The target was a DUF4833 domain-containing protein.

Target sequence: MNTLQLTSLLFRVAIFSMTISACNSPVLLKWNPESFSDNSDVEIICDASEGNKDLLNYPGDVFVHLGVITNKSKNKDDWQYVKFKWGSREPEAKTIPAGKNKWKYKIKNIRNFFQVPNDEQIKSIAVLFRSGACIDIYCKVLRNSDGSNMYIPVNYEAAVTNK

Starting minibinder sequence: QKQQIKQLAEQLQQQIQNIEQQPPAPPNDNPDQPPSAEQQAKSMQKILKKLQQKVKNDPDGSKDPELRRMLRMLERMLKRLERKIRRQQ

Predicted starting complex, target first:
């Protein structure tokens, strides 16, 4: 008589448990707005208590290293239009502290920032946060826990069709 | 200072472990892209050689058996890392 109700209750409990776990997790990388086009501004916030933790408790200035993945990129490691030279301390690349182990960086008008030609599609922003203190090419670098680089999707449908 | 050398040695140990966890990636020669794991390991070898030189030239450090053990361990870890990276490429 109530077999369907019992299975529905068990299904709801399982779903509830999954959402609770997701809400409690700290987030390595956030961005605002959550969805944006290649003409938008975006603010990126990292949390070094997550990921590979390479910047955990780092006391110095933190800088970004940025590029894009476009329709001309050969793979996700083929960063195009890279903005800054590796290891440099250019003032424009410097992040702003955003709390303990957190740094933020704002990009104004993504296509203009990277100087991507209008006929080239931007698929994602490739981003690293690195120590300002580097020895040779060695810097501390915040990445995912598996060591892979971080990428932020760009809504290319909105950008392409925004006539 | 001997304590500064020890702190940098501890940093190198952590970084070797971080590089070992990175997924395989094709090598890149583009200076604008982030350094590959191979390039990072070569940079760490240069740093280790400089630390070894500083310890050799420091009368207190050259006689510290704990510091010598740390530097030998780092050298072995880097050699293992370089072999692992080569096998993955």
């Amino acid at each position: 008589m109530n077999t369907l109700q019992l299975t529905s209750l068990l299904f709801r409990v399982a779903i509830f448990s999954m959402t609770i776990s997701a809400c409690n997790s700290p987030v390595l990388l956030k961005w605002n707005p959550e969805s944006f086009s290649d003409n938008s501004d975006v603010e990126i916030i990292c949390d070094a208590s997550e990921g590979n933790k390479d910047l955990l408790n780092y006391p110095g200035d933190v800088f970004v290293h940025l590029g894009v993945i476009t329709n001309k990129s050969k793979n996700k490691d083929d960063w195009q239009y890279v903005k800054f030279k590796w290891g440099s301390r250019e003032p424009e690349a410097k992040t702003i502290p955003a709390g303990k182990n957190k740094w933020k960086y704002k990009i104004k008008n993504i296509r203009n920032f990277f100087q991507v030609p209008n006929d080239e599609q931007i698929k994602s922003i490739a981003v690293l946060f690195r120590s300002g203190a580097c020895i040779d090419i060695y810097c501390k670098v915040l990445r995912n826990s598996d060591g892979s680089n971080m990428y932020i999707p760009v809504n290319y449908e909105a950008a392409v069709t925004n006539k | 200072q001997k304590q500064q050398i020890k702190q940098l040695a501890e940093q190198l140990q952590q970084q070797i472990q971080n590089i070992e966890q990175q997924p395989p990636a094709p090598p890149n020669d583009n200076p604008d892209q982030p350094p590959s794991a191979e390039q990072q390991a070569k940079s760490m070898q240069k740093i280790l050689k400089k630390l070894q030189q500083k310890v050799k030239n420091d009368p207190d450090g050259s006689k510290d058996p704990e510091l010598r053990r740390m530097l030998r361990m780092l050298e072995r870890m880097l050699k293992r890392l370089e072999r692992k990276i080569r096998r993955q490429q």

All structures and binding effects described here were inferred by computation, and none was measured.

## Round 1: Q22E

The loop mutation Q22E ranked worse than the starting sequence, which remained the parent. Binder Gln22 had only grazed target Arg143 and Gly147. A glutamate near an arginine might suggest a salt bridge, but the variant could not be placed reliably on the target, so the cause of the loss stayed unclear.

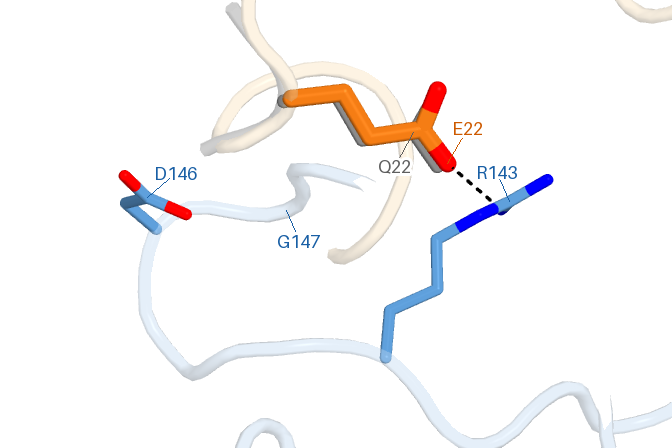
Q22E, with the old side chain in gray, the new one in orange, and target Arg143, Asp146 and Gly147 in blue. Throughout, dashed lines are the polar contacts of just the one model drawn; the text goes by what most predictions agree on, which may be fewer bonds.

## Round 2: Q11L

Q11L, in helix 1, was disfavored by the calculation and dropped. Binder Gln11 had made no consistent contact with the target, and the leucine variant had no dependable bound model. The contacts therefore offered no explanation.

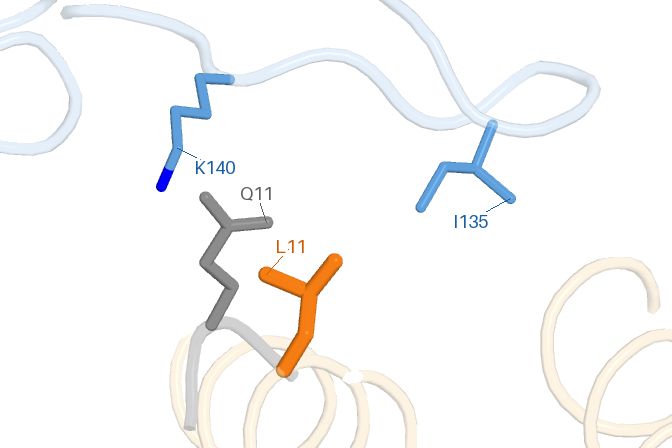
Q11L beside target Ile135 and Lys140.

## Round 3: P34T

With the loop mutation P34T, the binder was predicted to bind more weakly, and the parent sequence was retained. Binder Pro34 had nestled against target His65, Trp79, Trp86 and Leu128. A proline ring stacks well on aromatic side chains and also restricts the backbone. Threonine plausibly gave up both benefits, although its own placement was uncertain.

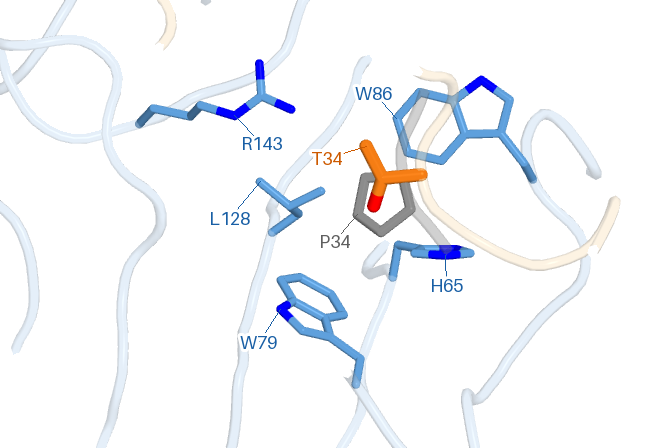
P34T among target His65, Trp79, Trp86, Leu128 and Arg143.

## Round 4: P23K and P35K

Together, the loop mutations P23K and P35K ranked worse, and neither was kept. Binder Pro23 had rested on target Gly147 and Ser148, and binder Pro35 on target Trp86 and Ile137. Long, charged lysines may have been poor substitutes for these compact rings. No reliable complex emerged, and the effects of the two mutations could not be separated.

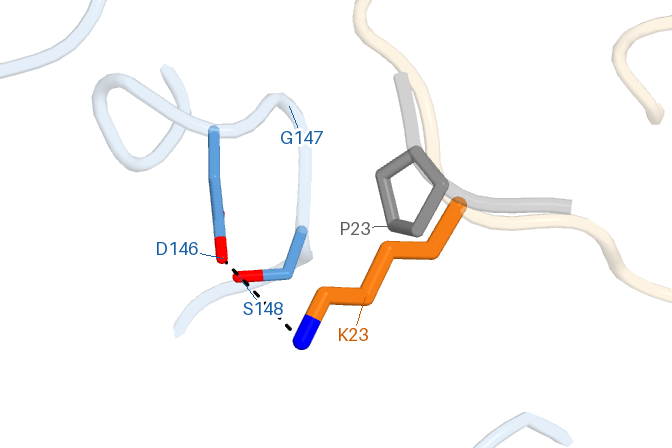
P23K near target Asp146, Gly147 and Ser148.

## Round 5: Q15L and Q39Y

Q15L in helix 1 and Q39Y in helix 2 were jointly predicted to be highly damaging and were discarded. Binder Gln15 had leaned on target Tyr138, while binder Gln39 had just brushed target Ile137. Both mutations replaced an amide with a more hydrophobic group, but without a trustworthy bound structure the loss could not be traced to either.

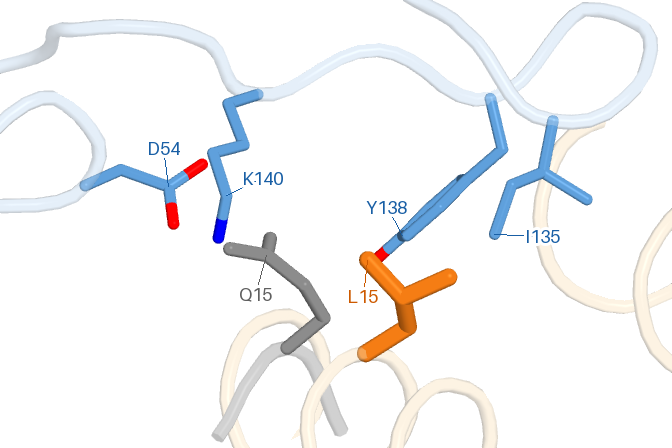
Q15L with target Asp54, Ile135, Tyr138 and Lys140.

## Round 6: D32R

The loop mutation D32R was predicted to be tolerated, ranking about level with the parent sequence, which stayed in place. Binder Asp32 had hydrogen-bonded through its backbone to target His65 and touched target Val82. Arginine preserved both contacts and added hydrogen bonds to the backbone of target Val82 and Lys83, with no evident benefit. The charge reversal probably mattered little because the preserved contacts did not depend on side-chain charge.

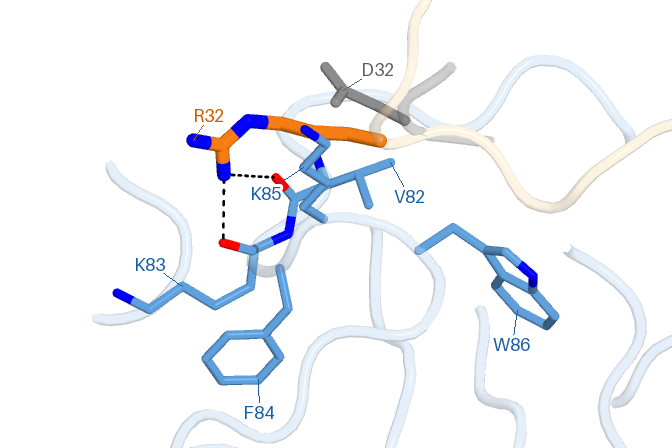
D32R alongside target Val82, Lys83, Phe84, Lys85 and Trp86.

## Round 7: Q15N

Q15N, in helix 1, ranked far better, and this variant became the parent sequence. Binder Asn15 lay against target Tyr138 just as glutamine had, so that contact alone did not explain the gain. Asparagine keeps the amide but is one methylene shorter, which may have let the helix settle more comfortably. Consistent with that idea, the new parent also showed hydrogen bonds from binder Asn18 to target Tyr138 and from binder Ser43 to target Asp136.

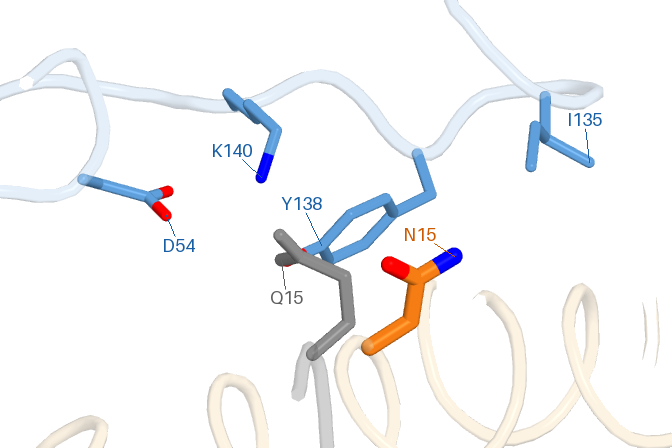
Q15N with target Asp54, Ile135, Tyr138 and Lys140.

## Round 8: P34A and S43A

P34A in the loop, paired with S43A in helix 2, was strongly disfavored and was not carried forward. Binder Ala34 still touched target Trp86 and made a backbone hydrogen bond to His65, but it lacked proline's packing against target His65, Trp79 and Leu128. Binder Ala43 stayed against target Asp136 and Ile137 but had no hydroxyl to bond with the aspartate.

Elsewhere, binder Asp32 lost its contact with target Val82, and binder Lys46 its salt bridge to target Asp136, although binder Gln40 gained contact with target Ile137. Both the loop and the helix seemed to have loosened, and either mutation could have contributed.

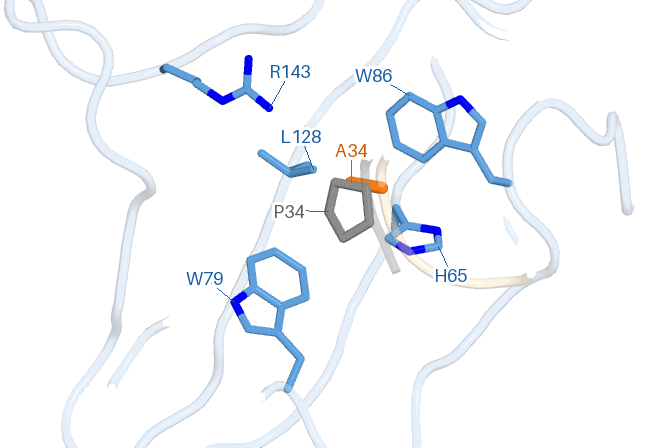
P34A among target His65, Trp79, Trp86, Leu128 and Arg143.

## Round 9: P35V

The loop variant P35V was predicted to bind much more weakly and was set aside. Binder Pro35 had sat against target Trp86 and Ile137, whereas the valine variant found no convincing placement. Since valine is also small and nonpolar, the result suggested that proline's ring shape or backbone restraint mattered beyond simple hydrophobicity.

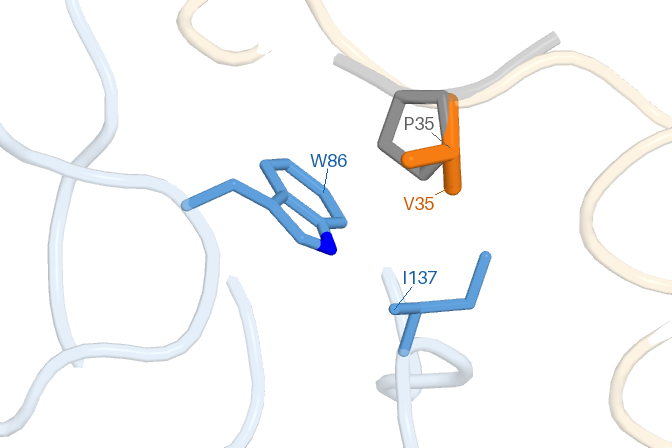
P35V beside target Trp86 and Ile137.

## Round 10: Q22M and P23S

Combining Q22M and P23S in the loop gave a design that ranked worse, leaving the parent sequence unchanged. Binder Met22 packed against target Arg143, which glutamine had scarcely reached. Binder Ser23 kept proline's contact with target Ser148 but lost the one with Gly147. That loss, or a more flexible loop, may have outweighed anything methionine added.

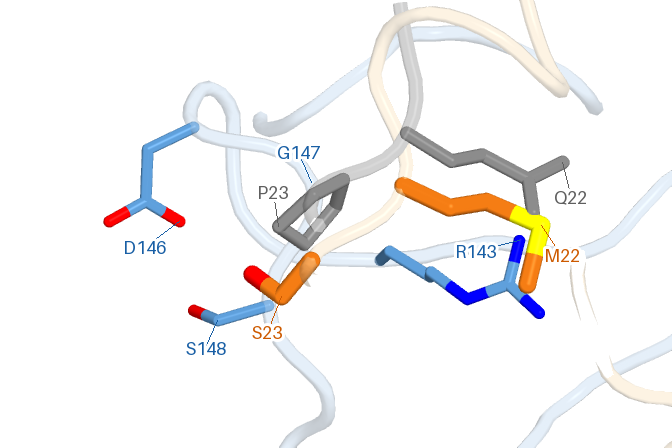
Q22M and P23S near target Arg143, Asp146, Gly147 and Ser148.

## Round 11: L12V, N18S and Q33L

L12V and N18S in helix 1, with Q33L in the loop, were predicted to be advantageous, and all three entered the parent sequence. Binder position 12 had no persistent target contact before or after. Binder Ser18 retained the hydrogen bond to target Tyr138 but gave up the one to Asp54.

Binder Leu33 stayed against target Trp79 while losing glutamine's hydrogen bond to that residue's backbone. Leucine's nonpolar surface suits a tryptophan ring and may have helped, but no single mutation could be credited.

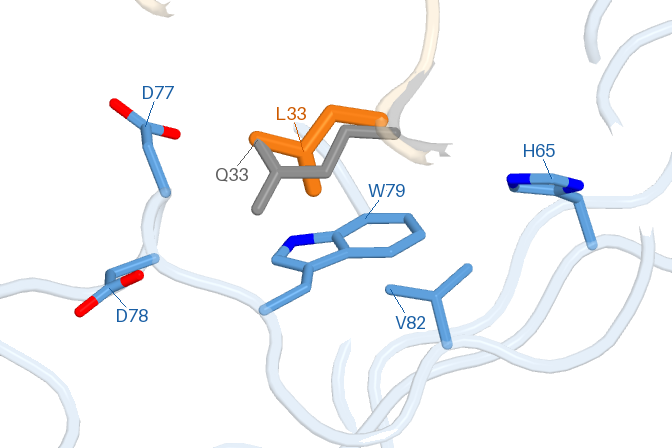
Q33L with target His65, Asp77, Asp78, Trp79 and Val82.

## Round 12: Q14L, Q21N and I47R

Q14L and Q21N in helix 1, plus I47R in helix 2, left the ranking essentially unchanged and were not adopted. Neither residue at binder position 14 engaged the target consistently. Binder Asn21 hydrogen-bonded to the backbone of target Ser145, whereas glutamine had skimmed target Asp146 and Gly147. Binder Arg47 touched target Ile135 as isoleucine had, presumably through its aliphatic stem, but binder Gln11 lost its contact with that same residue. Small gains and losses may have cancelled.

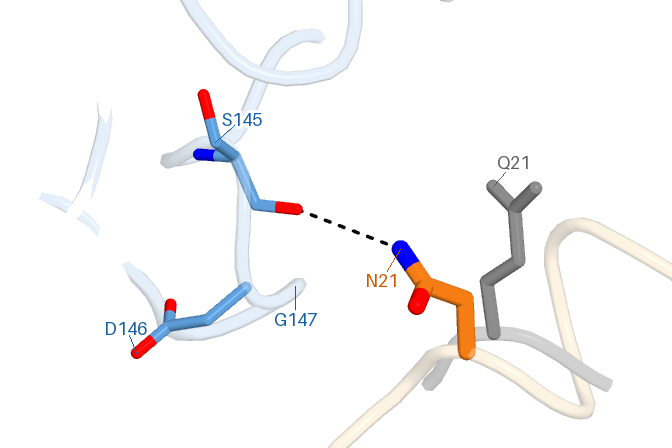
Q21N near target Ser145, Asp146 and Gly147.

## Round 13: Q45E

In helix 2, Q45E was predicted to be neutral, so the parent sequence stood. Neither glutamine nor glutamate at this binder position made lasting contact with the target, which probably explained why the added charge made little difference.

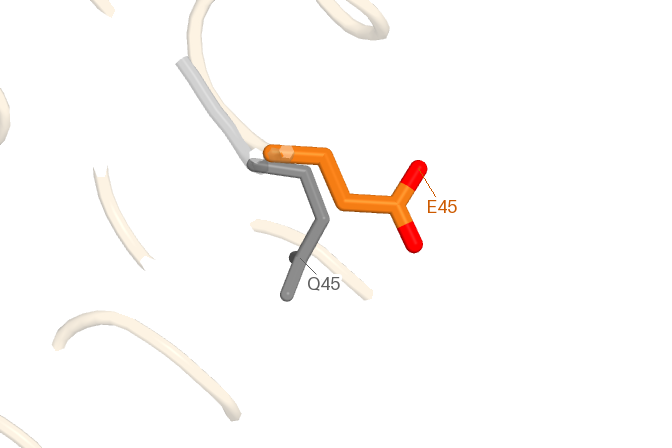
Q45E, with no target residue close enough to be drawn.

## Round 14: N15T and L33E

A variant carrying N15T in helix 1 and L33E in the loop ranked far worse and was rejected. Binder Asn15 had contacted target Tyr138, and binder Leu33 target Trp79. Threonine branches close to the backbone and may have fitted poorly, while glutamate put a charge where a nonpolar group had met an aromatic ring. Both explanations remained tentative because the variant's binding mode was unresolved.

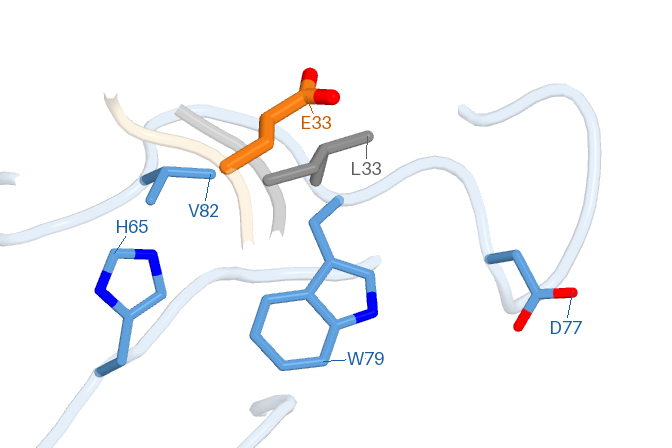
L33E with target His65, Asp77, Trp79 and Val82.

## Round 15: N28Q and P34N

The loop mutations N28Q and P34N were predicted to be severely damaging as a pair, and neither was retained. Binder Asn28 had no regular target partner, whereas binder Pro34 had fitted against target His65, Trp79, Trp86 and Leu128. The variant gave no reliable complex, but losing the proline was the likelier cause, given that the threonine and alanine variants had also ranked below their parents.

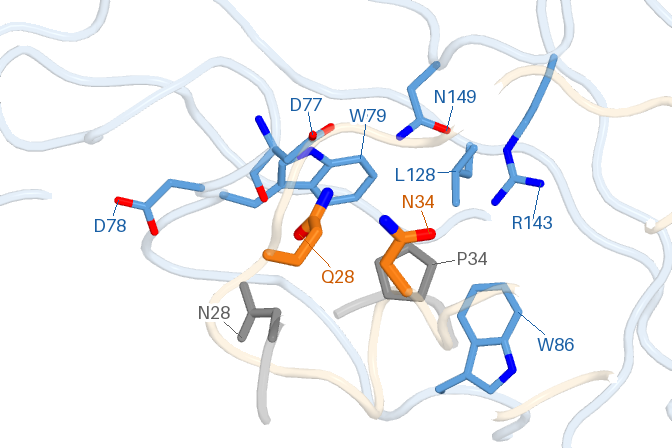
P34N and N28Q, overlaid on the parent's pose, with target residues including Trp79, Trp86, Leu128 and Arg143.

## Round 16: M44Q and L51A

With M44Q and L51A in helix 2, the binder was predicted to bind more tightly, and both mutations were kept. Binder Gln44 preserved methionine's packing against target Tyr138, and its amide added a hydrogen bond to the backbone of target Ile135. Binder position 51 had no stable target contact in either form.

Elsewhere, binder Gln14 gained a hydrogen bond to target Lys140, binder Gln22 settled against target Arg143, and binder Ile47 reached target Asp136. The bond from Gln44 was a plausible contributor, though its effect was not separated from that of L51A.

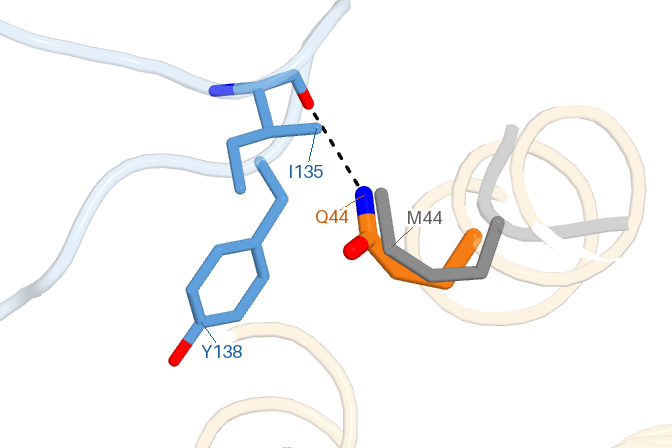
M44Q beside target Ile135 and Tyr138.

## The resulting design

The best design came from round 16 and carried L12V, Q15N, N18S, Q33L, M44Q and L51A. It ranked far better than the starting sequence, and its interface was predicted with confidence.

Final sequence: QKQQIKQLAEQVQQNIQSIEQQPPAPPNDNPDLPPSAEQQAKSQQKILKKAQQKVKNDPDGSKDPELRRMLRMLERMLKRLERKIRRQQ

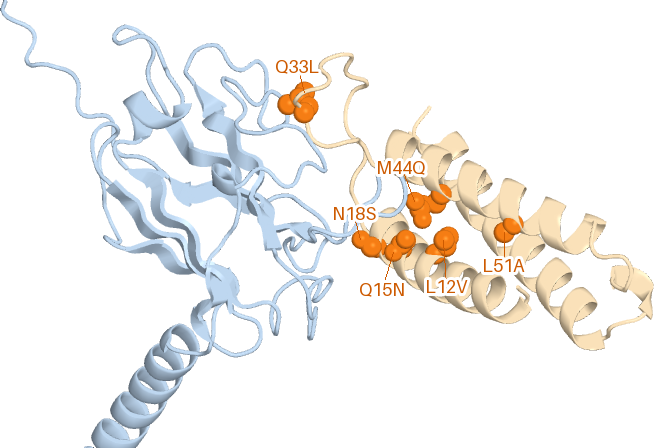
The final complex, with the target in pale blue, the binder in pale orange, and side chains that differ from the start as orange spheres.

## What the predictions favored

In the binder loop, the predictions favored Pro34 against target His65, Trp79, Trp86 and Leu128, Pro35 against target Trp86 and Ile137, and Pro23 against target Gly147 and Ser148. Leucine at position 33 suited target Trp79, while position 32 bonded to target His65 through its backbone and accepted either aspartate or arginine.

On the helices, they favored neutral polar side chains around target Tyr138: above all the short amide of binder Asn15, with Ser18 and Gln44 supported only as parts of combined mutations. Target Asp136 was met by the hydroxyl of binder Ser43 and the positive charge of binder Lys46. Target Ile135 was met by binder Gln11 and Ile47, and a variant with arginine at position 47 was tolerated.

The clearest change to avoid was replacing binder Pro34 or Pro35, and probably Pro23, which was only changed alongside other residues. Glutamate at position 22 and leucine at position 11 were also disfavored, as were the combinations containing leucine or threonine at 15, glutamate at 33, tyrosine at 39 or alanine at 43. Extra hydrogen bonds did not by themselves ensure a better ranking, and the target appeared to prefer a proline-rich loop on its tryptophans and well-fitted polar side chains around its Tyr138.